The target is a HEAT repeat protein from Cytophagales.

Target sequence: MSKDIQGLIHKMCDKDEAEAYVYADALANIGTEEVLNELLAILKSGDMDNAFLAARALSQLKDKEKALDEVLEVIHDKKNQHQNGGLVQMLGDFDLSEKFVDIFRIFLFGNFKASLFAKEYLDTVEFEISPRVLKKAEKHWKHYLNNSNPDDEEVKAKRVDAEEIIKEIRELLTD

Starting nanobody (VHH), numbered sequentially along its chain: QVQLVESGGGLVQPGRSLRLSCAASGYLVSKRTMAWYRQAPGKQRELVASISRRSFKMYADSVKGRFTISRDNGKNTVYLQMNSLKPEDTAVYYCNVILTDYWGQGTQVTVSS

Predicted complex (target, then binder):
């Protein structure tokens, strides 16, 4: 690892650094495979402030789409569920067309901020749907129905939206 | 009153591309799921691709990665871009409003050297 990259990572991850995002942007400007691999390691480190900065840098790379599955893995980790809204917001910088199940899961099970961004993606992204995608979506939908309070106003709203989306996908796949 | 009119078919060599169009009148293509079907001689009609109100897209396994469905609501038209055409894609292609009796007349696609 070059000393320039090592130094920028140290500054980005320094909790006393007032504008750590500057160093994330500098790492993105270098944009090498070495930078990509180091940012992926930081993304998965368990520190959500550092993970957000790493994701900011990853989203600016030429090869950013290589990081999408790793960003989603961090979002889905239950340890991160209350703090991941910024990562979900950053998903908008990626090609989500093959990630319907991931976005649907975030909509159903995410915190307030995460679910709002996921809803926007469900309404705007041109997802590719297959019978396997429908099967997985219905599994998560059934789980949500069985484990949510139907008297909760947020749950009522999510149920209406999710049911409409599931019906649309079923129609799309009807032969 | 509802009419769907397919166009853009023809005879092409393997590996070439064609773009099919389905122009609708008396019906908004944005209202329901629109579909492309195809039927080869002696075979049953099969679903090739569909596009929902939200523009969610489905493709048959045999065309995935080669065909792209799209919609232009301003022109009230649905498209099927067919790339890397193979002889097995030879069929009459039909536009349909899914789960309805609204069908186009079909357009012939022939892929042969």

All structures and outcomes here are computed rather than measured, with each predicted complex scored at its interface.

Round 1 makes the mutation S55G in the binder's CDR2, and predicted binding is far weaker than for the starting design. Ser55 rests against the target's Glu126, whereas with glycine the model cannot place the binder with any confidence. Glycine removes the side chain and frees the backbone, which may unsettle the loop, but there is no reliable structure to confirm this. The starting design remains the template, the best design so far, on which the next mutation is made.

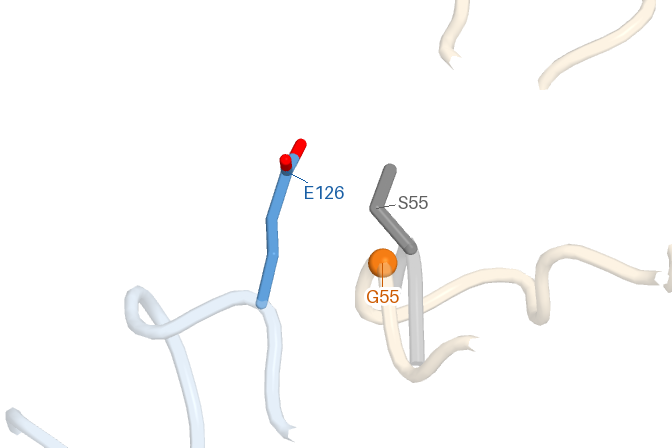
S55G beside the target's Glu126, with the old side chain in gray, the new in orange and target residues in blue. Each close-up shows one of several predicted models, with close polar atoms joined by dashes; only those that persist from model to model count as bonds in the text.

Round 2 tries M58W, also in CDR2, and scores above the template. Like methionine, tryptophan lies against the target's Leu172 and Leu173, and its broad ring plausibly covers this hydrophobic patch more fully. Elsewhere, the binder's Arg53 gains a salt bridge to the target's Glu168, so the benefit may not be entirely local. M58W is carried forward.

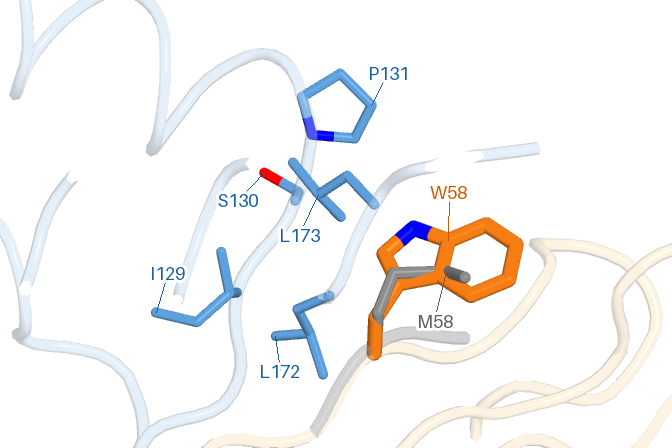
M58W with the target's Ile129, Ser130, Pro131, Leu172 and Leu173.

In round 3, S55G is made on the new template, and predicted affinity is lower. This time the binder can be placed: where serine leans on the target's Glu126, glycine only grazes Glu126 and Phe127. The lost packing may contribute, though the smaller penalty suggests that its cost depends on the surrounding sequence. Ser55 stays.

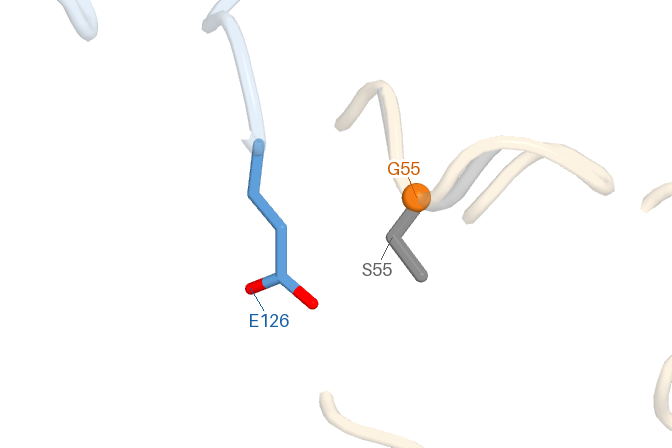
S55G next to Glu126 of the target.

Round 4 introduces K57M in CDR2, giving a design that is less likely to bind, by the model. Methionine still lies along the target's Glu126 and keeps the backbone hydrogen bonds to its Phe127 and Ile129. Being uncharged, however, it cannot reproduce lysine's salt bridge to Glu126, and it seems to offer nothing in compensation. The template keeps Lys57.

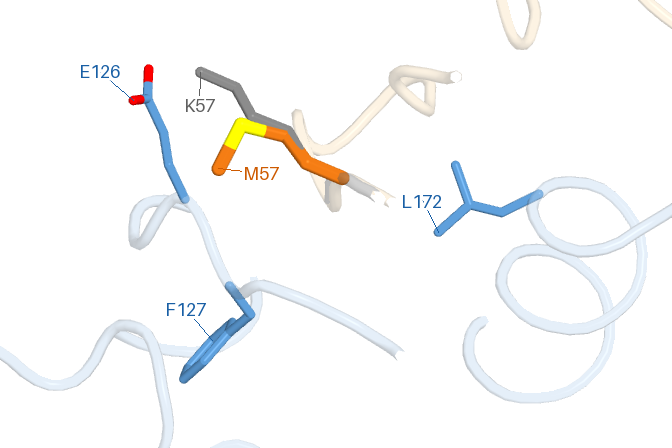
K57M with the target's Glu126, Phe127 and Leu172.

With S55L in round 5, predicted binding is essentially unchanged. Leucine sits against the target's Glu126 as serine does, and the binder's Arg54 picks up a contact with the target's Ile165. There is evidently room for a larger side chain, but a hydrophobic group beside a glutamate may have little to gain. The mutation is not adopted.

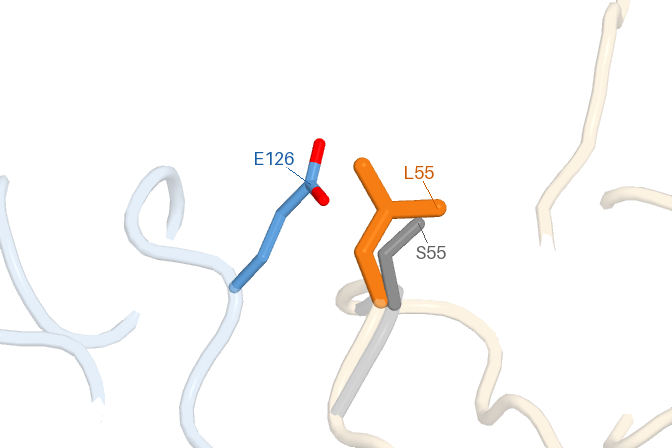
S55L alongside the target's Glu126.

Round 6 brings R53K in CDR2, and predicted affinity is higher. Arginine forms salt bridges with the target's Glu164 and Glu168. Lysine keeps the bridge to Glu164 and the backbone hydrogen bond to Glu168, but gives up the bridge to Glu168. The contacts alone do not explain the gain; perhaps the slimmer cation fits more easily beside the binder's Arg54. R53K joins M58W in the template.

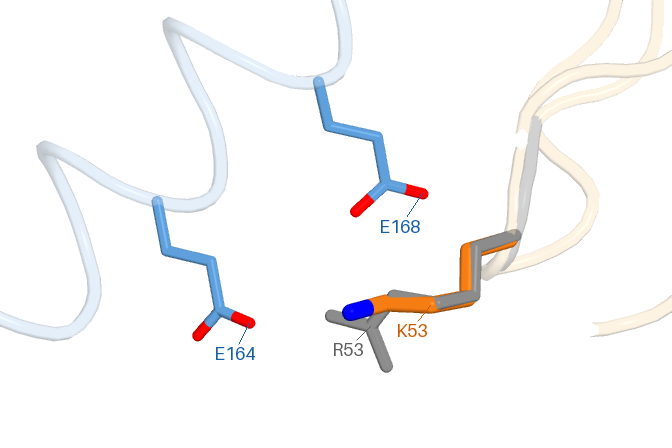
R53K with Glu164 and Glu168 of the target.

The mutation in round 7 is I51A, in CDR2, and it scores far below the template. Isoleucine and alanine alike make only glancing contact with the target's Leu172, so the interface offers no clear cause. This position usually points into a nanobody's own core, where a smaller side chain could leave a cavity and deprive CDR2 of support. Ile51 is retained.

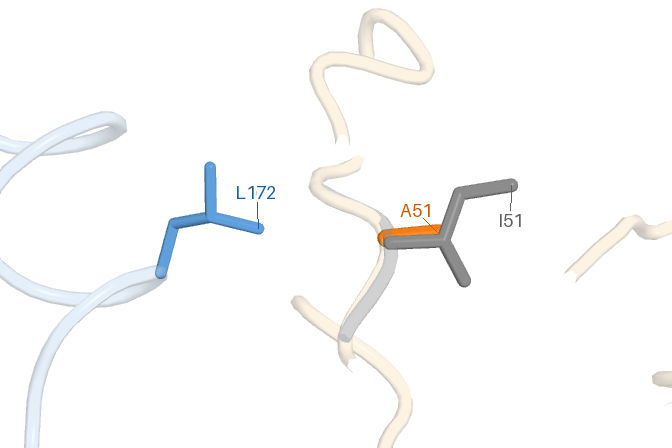
I51A and the target's Leu172.

Round 8 tests F56L in CDR2, and predicted binding is much weaker. Phenylalanine nestles among the target's Phe100, Leu122, Phe127, Ile129 and Ile169. Leucine no longer reaches Phe100 or Leu122, and the binder's Arg54 also loses its salt bridge to the target's Glu164. Being hydrophobic is apparently not enough for this pocket, which seems to need the reach and flat shape of the ring. Phe56 stays.

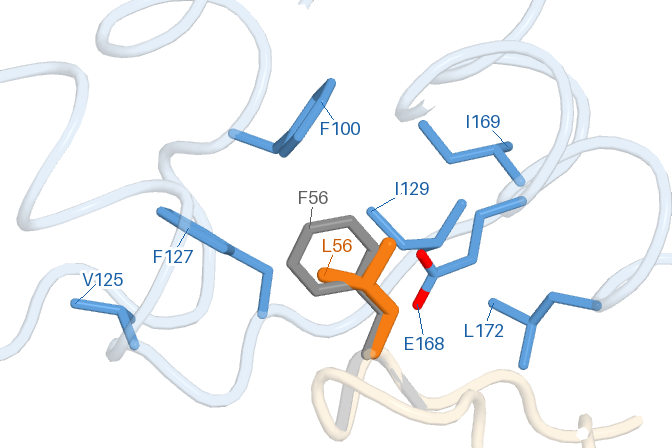
F56L among target residues including Phe100, Phe127, Ile129 and Ile169.

Round 9 applies S55G to the template carrying Lys53 and Trp58, and predicted affinity is about the same. As in round 3, serine's contact with the target's Glu126 dwindles to a light brush with Glu126 and Phe127. The same local change thus accompanies different outcomes, a reminder that a result on one template need not transfer to another. The template is unchanged.

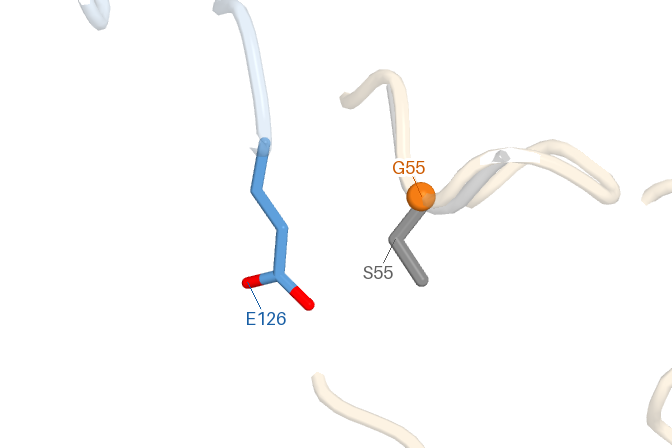
S55G shown with the target's Glu126.

In round 10, S52T in CDR2 makes the design far less likely to bind, by the model. Threonine preserves serine's hydrogen bond and packing with the target's Glu168, and even adds a contact with Leu172. Nothing in those contacts accounts for so large a drop. One possibility is that the extra methyl group crowds a tight spot against the target's helix. Ser52 is kept.

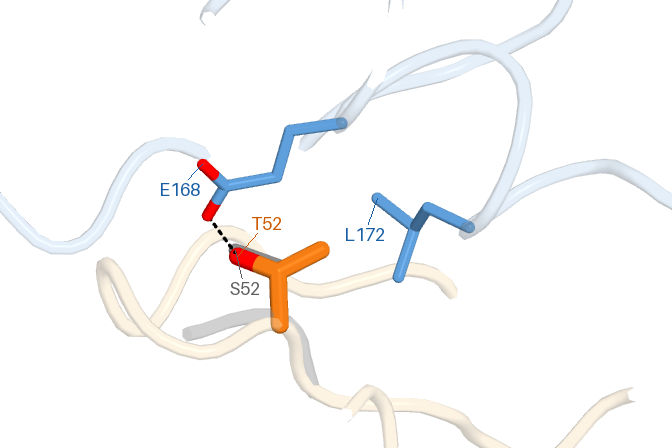
S52T with the target's Glu168 and Leu172.

Round 11 makes K53Y, and predicted affinity is far lower. Tyrosine lies against the target's Glu168 and hydrogen bonds to it, and the binder's Phe56 now touches that glutamate too. Gone are lysine's salt bridge to the target's Glu164 and its backbone hydrogen bond to Glu168. Since arginine and lysine both supply these, this acidic stretch of helix probably prefers a flexible cation to a neutral ring. Lys53 remains.

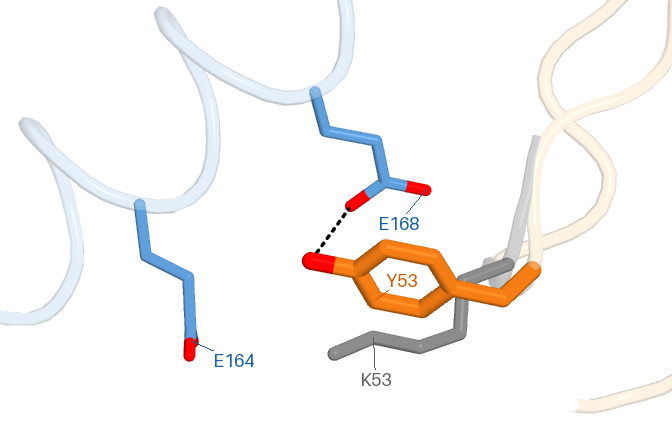
K53Y near the target's Glu164 and Glu168.

Round 12 turns to R54K in CDR2, which scores below the template. Although it sits near the target's like-charged Lys119, arginine forms salt bridges with Asp123, Glu164 and Glu168. Lysine retains the packing and backbone hydrogen bond with Glu168 but bridges only to Asp123. Arginine's wide guanidinium group appears better able to span this acidic cluster, so the swap that helps at position 53 does not help next door. Arg54 stays.

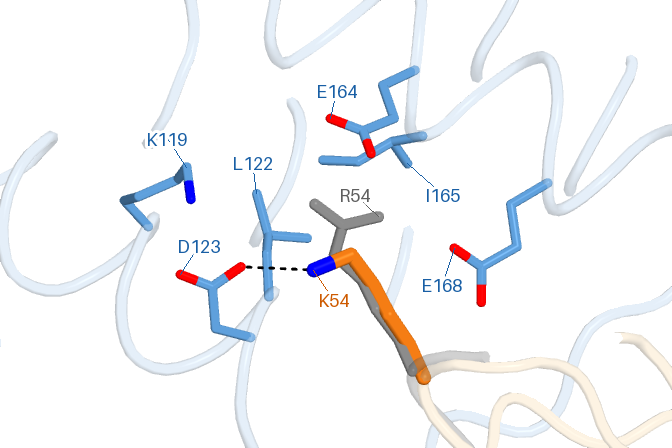
R54K among target residues including Lys119, Asp123, Glu164 and Glu168.

With W58R in round 13, predicted binding is far weaker. The binder adopts a different pose: instead of covering the target's Leu172 and Leu173, residue 58 touches its Phe112, hydrogen bonds to Ser115 and pairs with Glu154, close to the like-charged Lys158. A charge is probably unwelcome on the leucine patch that both methionine and tryptophan occupy. The new contacts belong to another arrangement altogether, and the template keeps Trp58.

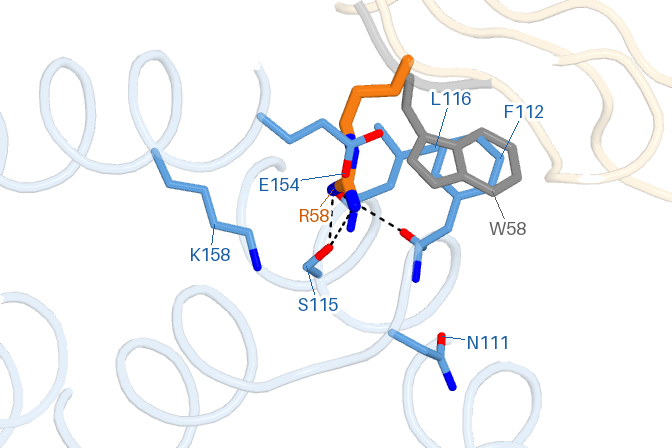
W58R, with the old binder laid onto the new pose, among target residues including Phe112, Ser115, Glu154 and Lys158.

Round 14 tries K57I, and predicted affinity is lower. Isoleucine maintains the contact with the target's Glu126 and the backbone bonds to Phe127 and Ile129, but the salt bridge disappears. The binder's Ser55 also comes away from Glu126, while its Phe56 gains a contact with the target's Glu168. As with methionine, the lost charge may go uncompensated. The mutation is dropped.

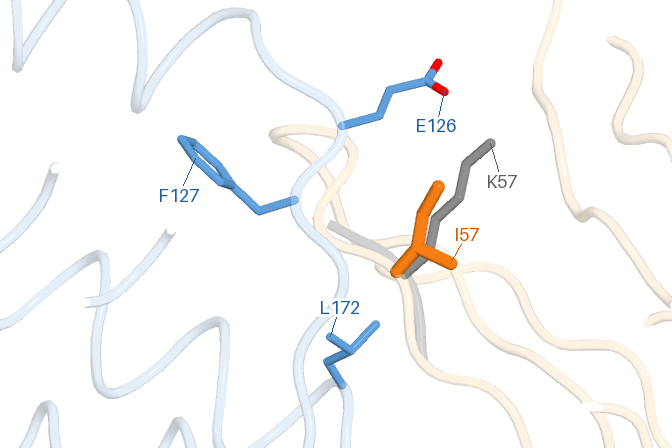
K57I with Glu126, Phe127 and Leu172 of the target.

Round 15 places T33N in CDR1, and the model finds the design less likely to bind. Asparagine still hydrogen bonds to the target's Glu171 but lacks threonine's close fit against Glu171 and Leu172. The effects spread: the binder's Arg32 loses its salt bridge to Glu171, its Ile98 leaves that same residue, and its Leu99 shifts from the target's Thr174 to Glu171. New contacts from the binder's Ser50 and Ser52 to Leu172 apparently do not make up the difference. Thr33 is retained.

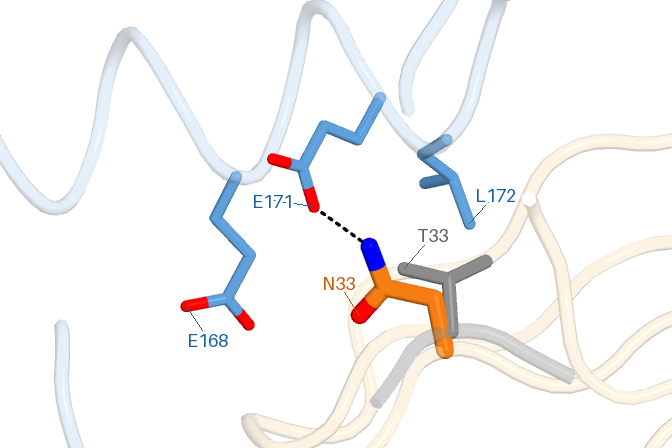
T33N with the target's Glu168, Glu171 and Leu172.

In round 16, K57L scores about level with the template. Leucine keeps the packing against the target's Glu126 and the backbone bonds to Phe127 and Ile129, while forfeiting the salt bridge. The binder's Ser55 loses touch with Glu126, and its Ser52 meets the target's Leu172. The charge at position 57 is therefore dispensable in at least one case. Leucine's shape may compensate where methionine and isoleucine do not, though the contacts leave this unsettled. Lys57 stays.

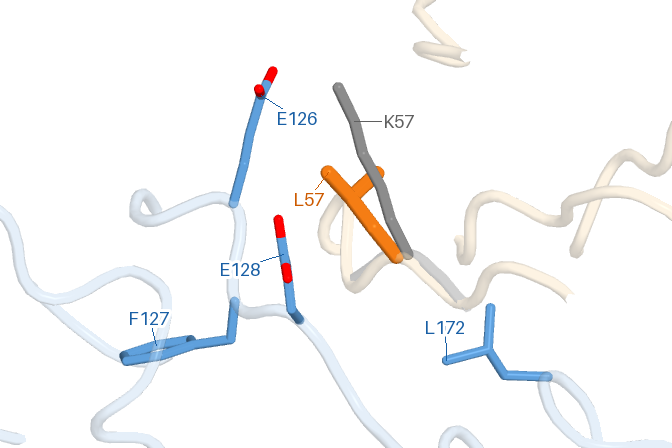
K57L with the target's Glu126, Phe127, Glu128 and Leu172.

Round 17 introduces I98K in CDR3, and predicted binding is stronger. Isoleucine simply rests on the target's Glu171, whereas lysine hydrogen bonds to the backbone of Glu171, Leu172 and Thr174. The binder's Leu99 also gains a contact with Glu171. A target helix ends here, and such ends expose carbonyl oxygens that lack their usual partners, so lysine's positive amino group probably acts as a cap. I98K enters the template.

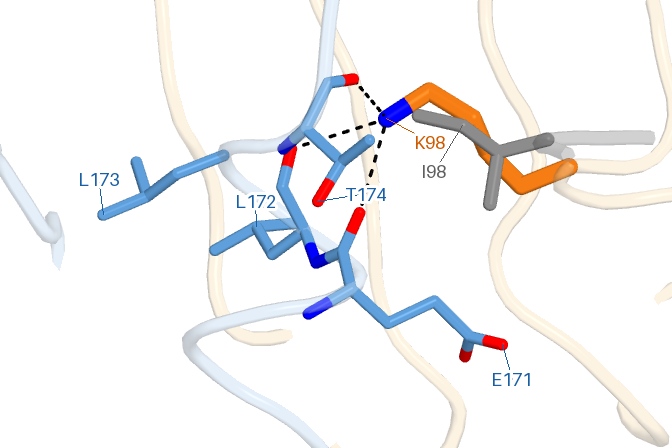
I98K with the target's Glu171, Leu172, Leu173 and Thr174.

Round 18 tests S52Y, and predicted affinity is far lower. Serine tucks against the target's Glu168 and hydrogen bonds to it, but tyrosine yields no trustworthy placement of the binder, so its contacts cannot be read. Together with S52T, this suggests that the position has little room for anything larger than serine. Ser52 is kept.

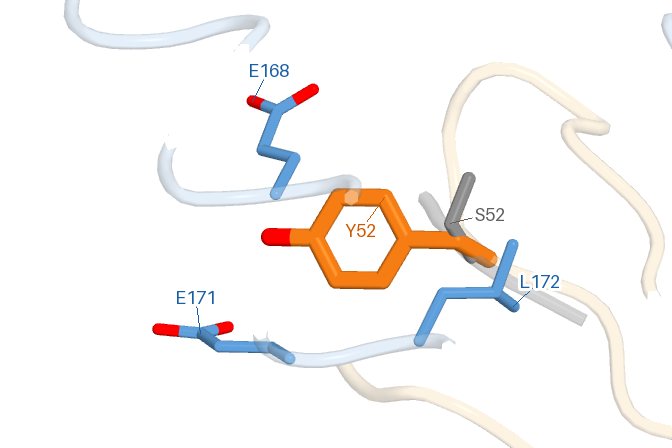
S52Y with the target's Glu168, Glu171 and Leu172.

The best design overall carries R53K, M58W and I98K. Its predicted binding is far stronger than that of the starting nanobody, and its interface is modelled with confidence.

Final sequence: QVQLVESGGGLVQPGRSLRLSCAASGYLVSKRTMAWYRQAPGKQRELVASISKRSFKWYADSVKGRFTISRDNGKNTVYLQMNSLKPEDTAVYYCNVKLTDYWGQGTQVTVSS

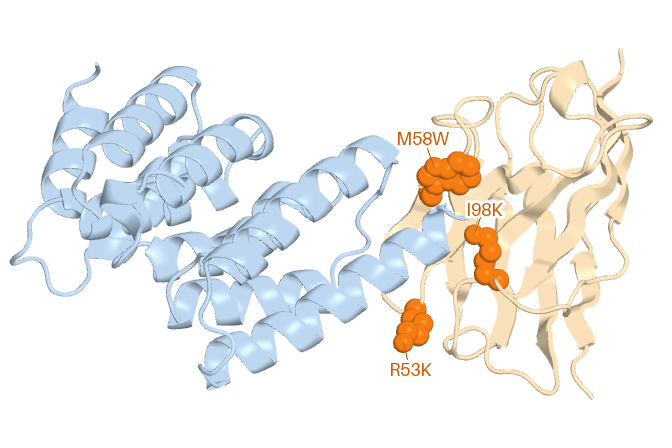
The whole final complex, with the target in pale blue, the binder in pale orange and the side chains changed by R53K, M58W and I98K as orange spheres.

Against this target, the predictions favor a binder whose CDR2 combines large hydrophobic side chains with well-placed positive charges. Phenylalanine at binder position 56 fills the pocket lined by the target's Phe100, Phe127, Ile129, Ile165 and Ile169, and tryptophan at 58 covers its Leu172 and Leu173. The choice of cation depends on the site: lysine at 53 for the target's Glu164, arginine at 54 for the cluster of Asp123, Glu164 and Glu168, and lysine at 98 in CDR3 for the exposed backbone at the helix end.

Close to that helix, the predictions prefer small polar residues, with the binder's Ser52 bonding to the target's Glu168 and its Thr33 to Glu171. Binder position 57 pairs through its backbone with the target's Phe127 and Ile129, and lysine or leucine serves better there than methionine or isoleucine. Position 55 accepts serine or leucine, while glycine ranges from neutral to very costly depending on the template. The changes to avoid, by the model, are extra bulk at 52, a smaller side chain at 51 or 56, tyrosine at 53, lysine at 54, asparagine at 33 and arginine on the hydrophobic patch at 58.